# Design review: a minibinder for a blue-light sensor protein

The target is a sensors of blue-light using FAD (BLUF) family protein from Betaproteobacteria.

Target sequence: MLVRLIYASRVQPDVGPGDIDQILQVSQANNARDGITGALCYTGSVFLQCLEGGRDQVNAAYHRIVADARHSDPLLLGLREIAQRDFTEWGMGYVGYTAENRALFLKYCPRPEFDPYTMSGASVEALFQALIGVARWKSAR

Starting binder: SNEERAERILEIMQEILREAKEELQEIKEENGLTDEEVNQMPEAREVFFTAVAMLLHAAALLQ

This is the structural model for those sequences.
């Protein structure tokens, strides 16, 4: 069974200057193969992530995210069954506050601002699809 | 494959780390600071917090 989960979170402002390297080292030691695809988009201090995959794997990933105290204000915006994926990979993209992107935000929000915390699940899903086309994606190399 | 996706996620995490370390080093050099002093600067802390948040979101997919 395939699902799509969309959530928002904020940067945690009081996370100490701990070992940024340690997060990568732990992840490299893990060999989990959850088959999760999707995208993480961010602008300012707000993150918006869409995860697609098996129900159990997506739920487990979301619970790991919520349980980690280093995430601020995690908010589940939608969880639904899907017939097919929209994402075959996972990526991370930055969405700048350009005039074009502000106009895009205004299509889904009362103001030309990225504010998923005040949006319906349907609006957030539609916005996310539009963000795929405007985000600056990080290199996988 | 799932293995290829996991490897790509790890590569993105490595790029996040590289970019953050480069930016922190630039702040340190521009201000003539020690490692301890740069860690106290608001600009450097923002770079660090953002990188940590990005890595944590990615890491949750590899657990």
């Amino acid at each position: 069974m395939l699902v799509r989960l969309i959530y928002a979170s904020r940067v945690q402002p009081d996370v100490g200057p701990g070992d940024i390297d340690q997060i990568l080292q732990v992840s490299q030691a893990n060999n989990a193969r959850d088959g999760i695809t999707g995208a993480l988009c961010y602008t300012g201090s707000v993150f918006l992530q869409c995860l697609e995959g098996g129900r159990d794997q997506v739920n487990a990933a979301y619970h790991r995210i919520v349980a980690d105290a280093r995430h601020s204000d995690p908010l589940l915006l939608g969880l639904r069954e899907i017939a097919q994926r929209d994402f075959t990979e996972w990526g991370m993209g930055y969405v700048g506050y350009t005039a074009e992107n502000r106009a895009l935000f205004l299509k889904y929000c009362p103001r030309p601002e990225f504010d998923p915390y005040t949006m319906s699940g349907a609006s957030v899903e539609a916005l996310f699809q539009a963000l795929i086309g405007v985000a600056r994606w990080k290199s996988a190399r | 494959s799932n293995e290829e996706r996991a490897e790509r996620i790890l590569e993105i995490m490595q790029e996040i780390l590289r970019e953050a370390k480069e930016e922190l080093q630039e702040i340190k050099e521009e201000n003539g600071l020690t490692d301890e002093e740069v860690n106290q600067m608001p600009e450097a802390r923002e770079v660090f917090f953002t990188a940590v948040a990005m890595l944590l979101h990615a890491a949750a997919l590899l657990q």

All structures and binding outcomes here are computed predictions, not measurements.

## 1. E15Q+L55Y

Binder E15, on helix 1, only grazes target S139, while L55, on helix 3, rests against target I20 and I23. The mutant is predicted to bind more weakly than the starting design, which remains the parent. No reliable bound structure emerges. Tyrosine may crowd this aliphatic patch, but the two swaps cannot be judged separately.

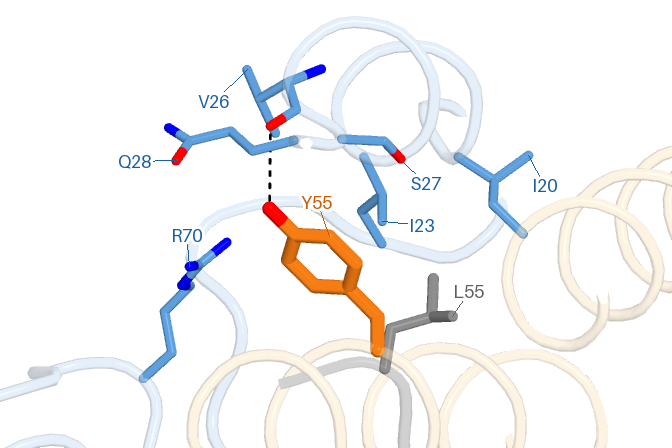
L55Y near target I20 and I23, with the old side chain gray, the new one orange and target residues blue. These views use one predicted model apiece and draw its polar contacts as dashes; the text goes by what most predictions agree on, which may be fewer bonds.

## 2. A53Y

On binder helix 3, A53 touches target V11 and F47. Predicted binding is essentially unchanged, and the parent stays. The tyrosine reaches further and hydrogen-bonds to the backbone of target Q12 and R70. Binder L10 and I12 lose contacts, however, which may cancel the gain.

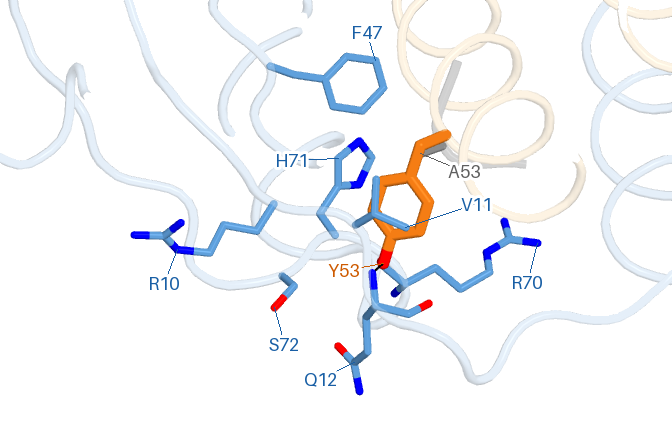
A53Y among target V11, Q12, F47 and R70.

## 3. R45W

Binder R45, also on helix 3, just brushes target P13. The swap is predicted to destabilize the complex and is dropped. The modelled placement is too uncertain to show why, though a rigid indole may suit this loop less than a flexible, polar arginine.

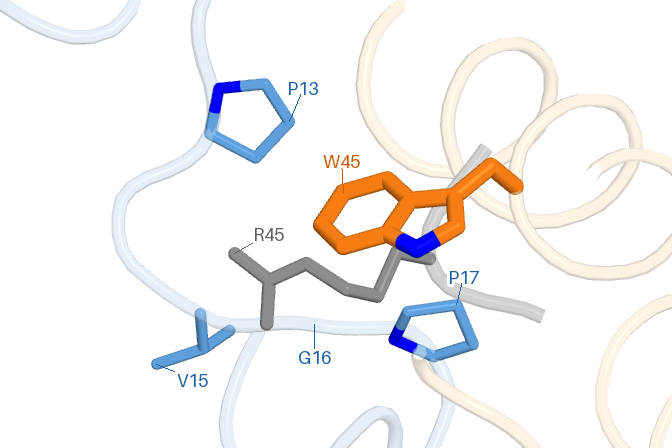
R45W beside target P13, V15, G16 and P17.

## 4. F49R+A53G

On binder helix 3, F49 lies against target P13, and A53 against target V11 and F47. This mutant is predicted to bind far more tightly and becomes the parent. R49 hydrogen-bonds to the backbone of target V11 and touches P13, V15 and S45, while G53 makes little contact. Arginine plausibly suits the loop by offering hydrogen-bond donors that phenylalanine lacks, but neither swap is tested alone.

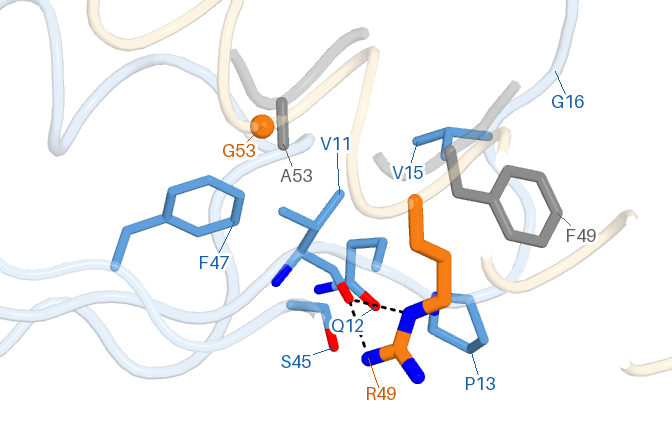
F49R+A53G with target V11, P13, V15, S45 and F47.

## 5. L56E

Binder L56, on helix 3, nestles against target I23, R70 and H71. The predicted effect is strongly negative, so leucine stays. Glutamate forms a salt bridge with target R70 but also sits close to the acidic D68. Repulsion, along with the cost of stripping water from a charge beside I23, probably outweighs that bridge.

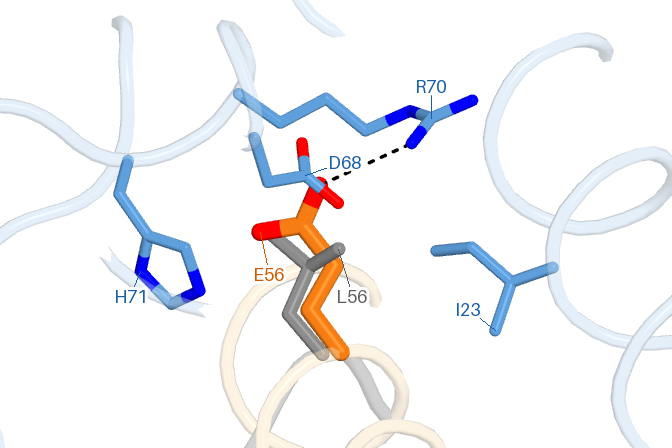
L56E among target I23, D68, R70 and H71.

## 6. Q63N

The binder's C-terminal Q63 shares a backbone-to-backbone hydrogen bond with target N31. The predicted effect is neutral, and the swap is not kept. Asparagine preserves that bond, adds a backbone hydrogen bond with target R33 and touches R64. An attachment made through the backbone may depend little on side-chain length.

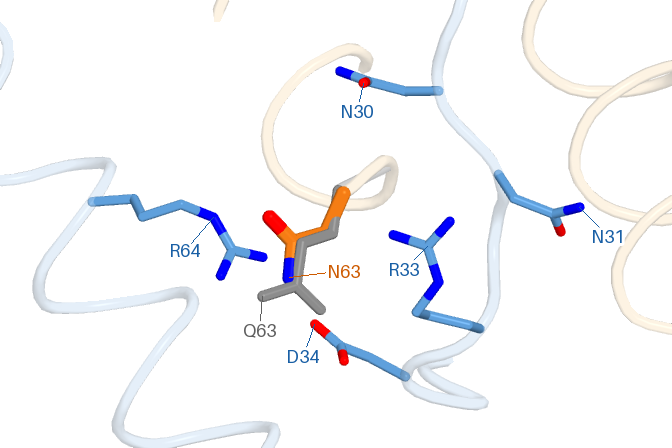
Q63N near target N31, R33 and R64.

## 7. A6P+R49V

Binder A6, on helix 1, touches target N31, while R49 lies along the target's V11 loop and bonds to its backbone. The mutant is predicted to bind worse and is set aside. P6 adds contact with target R33. V49 still touches target V11 and P13 but loses the hydrogen bond and the reach to V15 and S45. That loss, helix strain from proline, or both could be responsible.

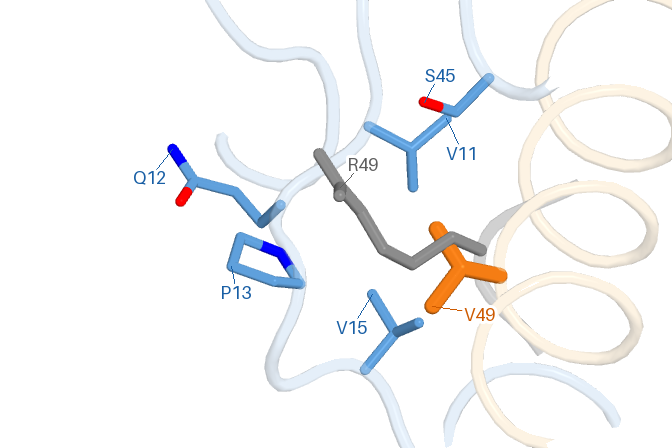
R49V beside target V11, P13, V15 and S45.

## 8. L17A

On binder helix 1, L17 leans on target L24. The swap is predicted to stabilize the complex and is carried forward. Alanine hardly reaches the target, but binder K21 gains a salt bridge with target D21, and binder A51 meets target I20. Removing bulk may let the neighbouring residues settle against this target helix.

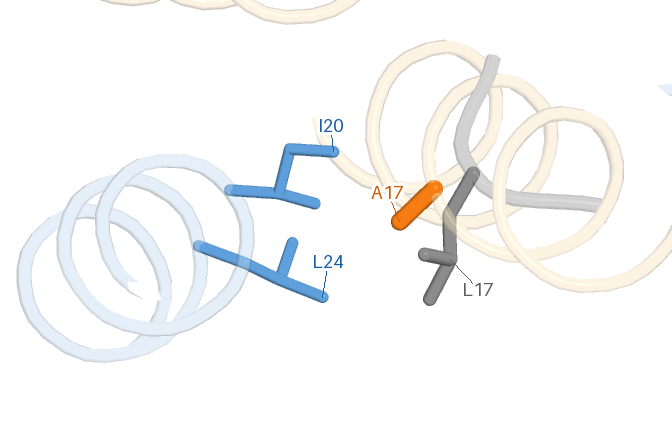
L17A facing target I20 and L24.

## 9. F48I

Binder F48, on helix 3, covers target V15, G16 and P17. The mutant is predicted to bind better and takes over as parent. Isoleucine covers the same residues, while binder R45 gains a hydrogen bond to the backbone of target V15. A compact, branched side chain may fit this stretch more easily than a ring.

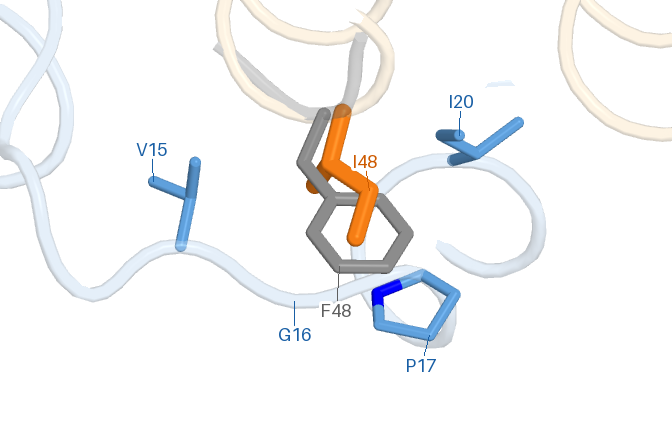
F48I against target V15, G16 and P17.

## 10. L55S

Binder L55 contacts I20 and I23 on a target helix. Predicted binding holds about level, and the parent is retained. Serine touches only I23, but binder V52 now meets target I20, and binder M13 meets target I23 and L24. These neighbours may compensate for the missing leucine.

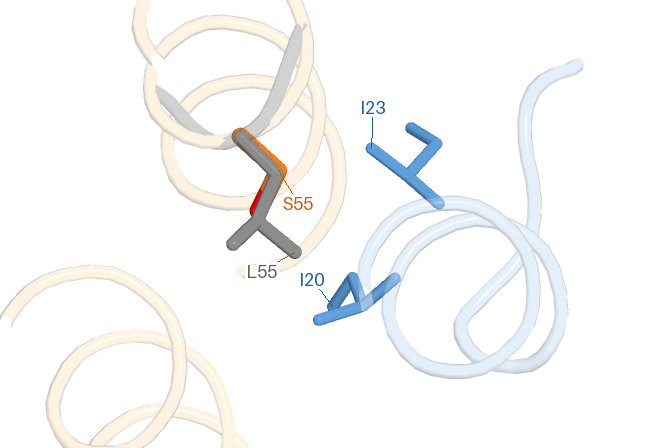
L55S next to target I20 and I23.

## 11. H57Q+L62F

Binder H57, on helix 3, hydrogen-bonds to target S9 and sits among strand residues Y7, L40, F47 and Q49. In the binder's tail, L62 touches target A32. The mutant is predicted to bind about as well as the parent and is not adopted. Q57 hydrogen-bonds to target Y7 and S9, and F62 extends to target S27 and N30. Glutamine appears able to fill histidine's polar role, although opposing effects of the swaps cannot be excluded.

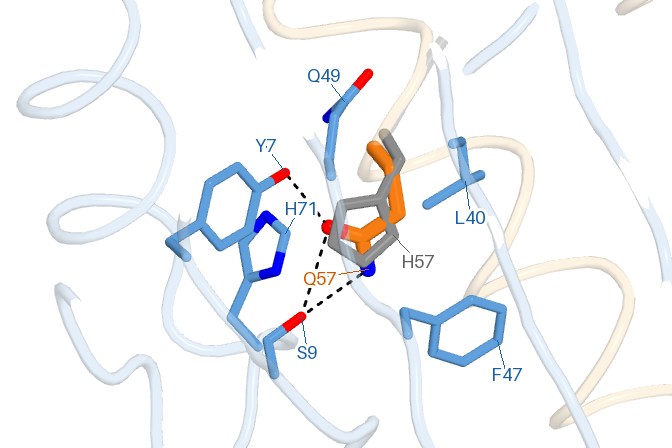
H57Q among target Y7, S9, L40, F47 and Q49.

## 12. A58K

Binder A58, late in helix 3, sits against target W90. The swap is predicted to destabilize the complex severely and is rejected. Lysine still touches W90, but binder I12 loses that contact, and binder L61 parts from target T37 and L51. The long, charged side chain probably disrupts a snug hydrophobic cluster.

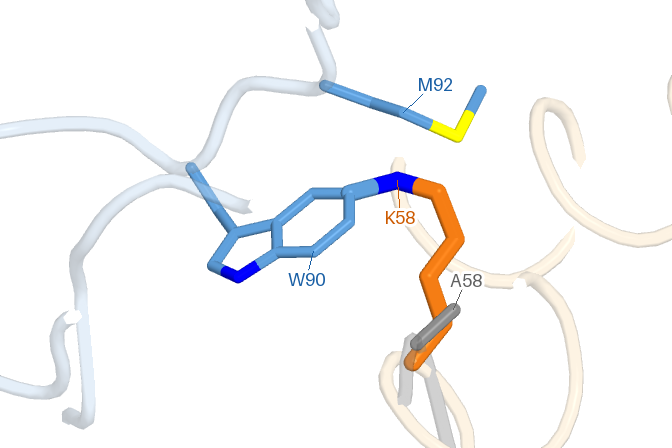
A58K beside target W90 and M92.

## 13. Q14D

On binder helix 1, Q14 touches target L24. Little change in binding is predicted, so glutamine remains. The shorter aspartate only skims target L24 and Q28, suggesting that the original contact contributes little.

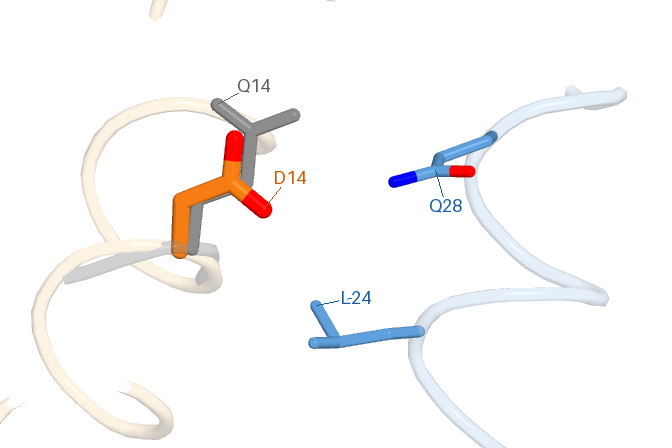
Q14D near target L24 and Q28.

## 14. A51M

Binder A51, on helix 3, meets target I20. The predicted effect is negative, and alanine stays. Despite its size, methionine scarcely contacts I20, while binder R49 and V52 lose target V15 and V11, respectively. The extra bulk may shift the helix away from that loop.

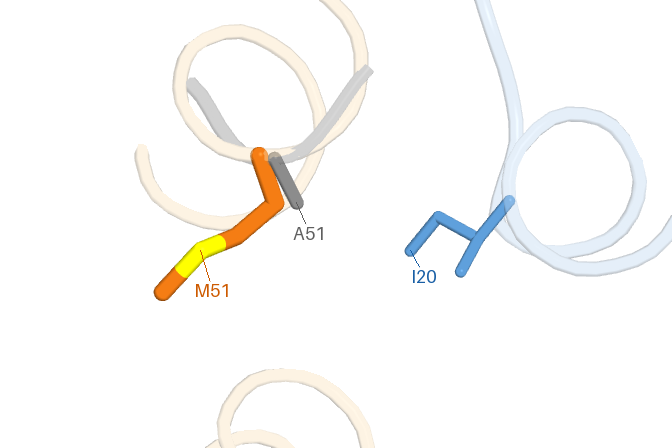
A51M facing target I20.

## 15. T50S

Binder T50, on helix 3, has only glancing contact with target Y42, G44 and F47. The complex is predicted to be about equally stable, and the parent stands. Serine stays at the fringe of Y42 and F47, so the missing methyl group probably matters little.

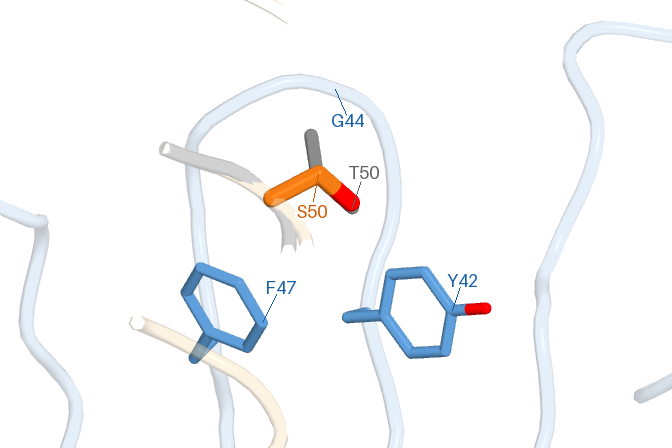
T50S near target Y42, G44 and F47.

## 16. L55M

In the parent, L55 rests on target I20 and I23. The mutant is predicted to bind about as tightly and is not kept. Methionine retains both contacts and adds target L24. With serine also tolerated, the amount of packing here seems not to limit predicted binding.

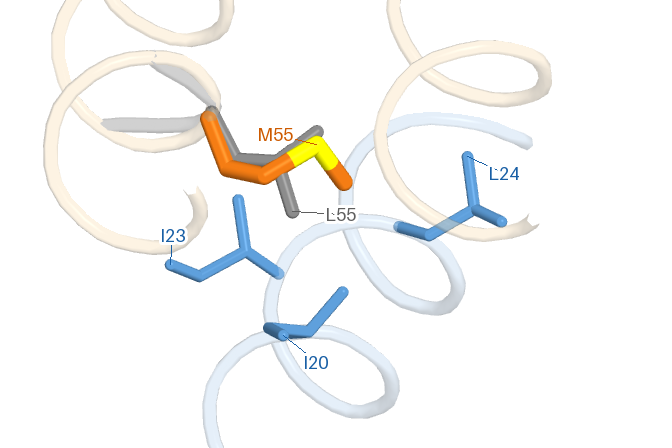
L55M with target I20, I23 and L24.

## 17. I48V

Binder I48 lies over target V15, G16 and P17. The predicted effect is negligible, leaving isoleucine in place. Valine keeps these contacts, though binder R45 loses its hydrogen bond to target V15. This suggests that the gain from F48I owes more to side-chain shape than to that bond.

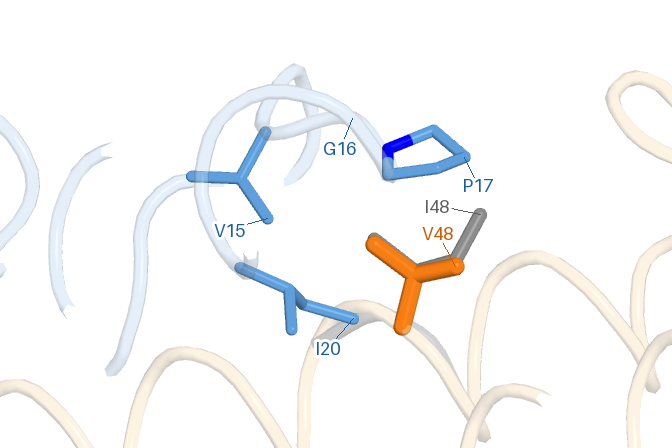
I48V against target V15, G16 and P17.

## The best design and what the target wants

The best design carries L17A+F48I+F49R+A53G. It is predicted to bind far more tightly than the start, with a confidently modelled interface.

Final binder: SNEERAERILEIMQEIAREAKEELQEIKEENGLTDEEVNQMPEAREVIRTAVGMLLHAAALLQ

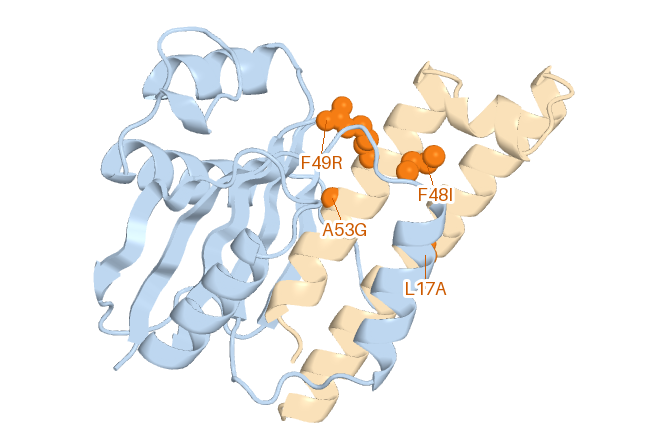
The final complex, with the target pale blue, the binder pale orange and side chains that differ from the start as orange spheres.

The predictions favor a binder that lays helix 3 closely along the target, supported by helix 1. Around target W90, they favor a nonpolar cluster of binder I9, I12 and L61 with a small A58. Binder 56 is best left as leucine against target I23, R70 and H71, while histidine, or apparently glutamine, at 57 supplies a hydrogen bond to target S9.

Along the target's stretch from V11 to P17, the predictions favor isoleucine or valine at binder 48 and arginines at 45 and 49 that can bond to the backbone, with the benefit of R49 seen only together with G53. Alanine does better than the larger residues tried at binder 17 and 51. Binder R8, E19 and K21 form modelled salt bridges with target E89, K138 and D21, respectively, though no swap tests them.

The predictions argue most strongly against glutamate at binder 56 and lysine at 58, and also against tryptophan at 45, methionine at 51 and the pairs E15Q+L55Y and A6P+R49V. Binder 14, 50, 55 and 63 tolerate the single swaps tried without benefit, and added contacts alone are a poor guide to tighter predicted binding.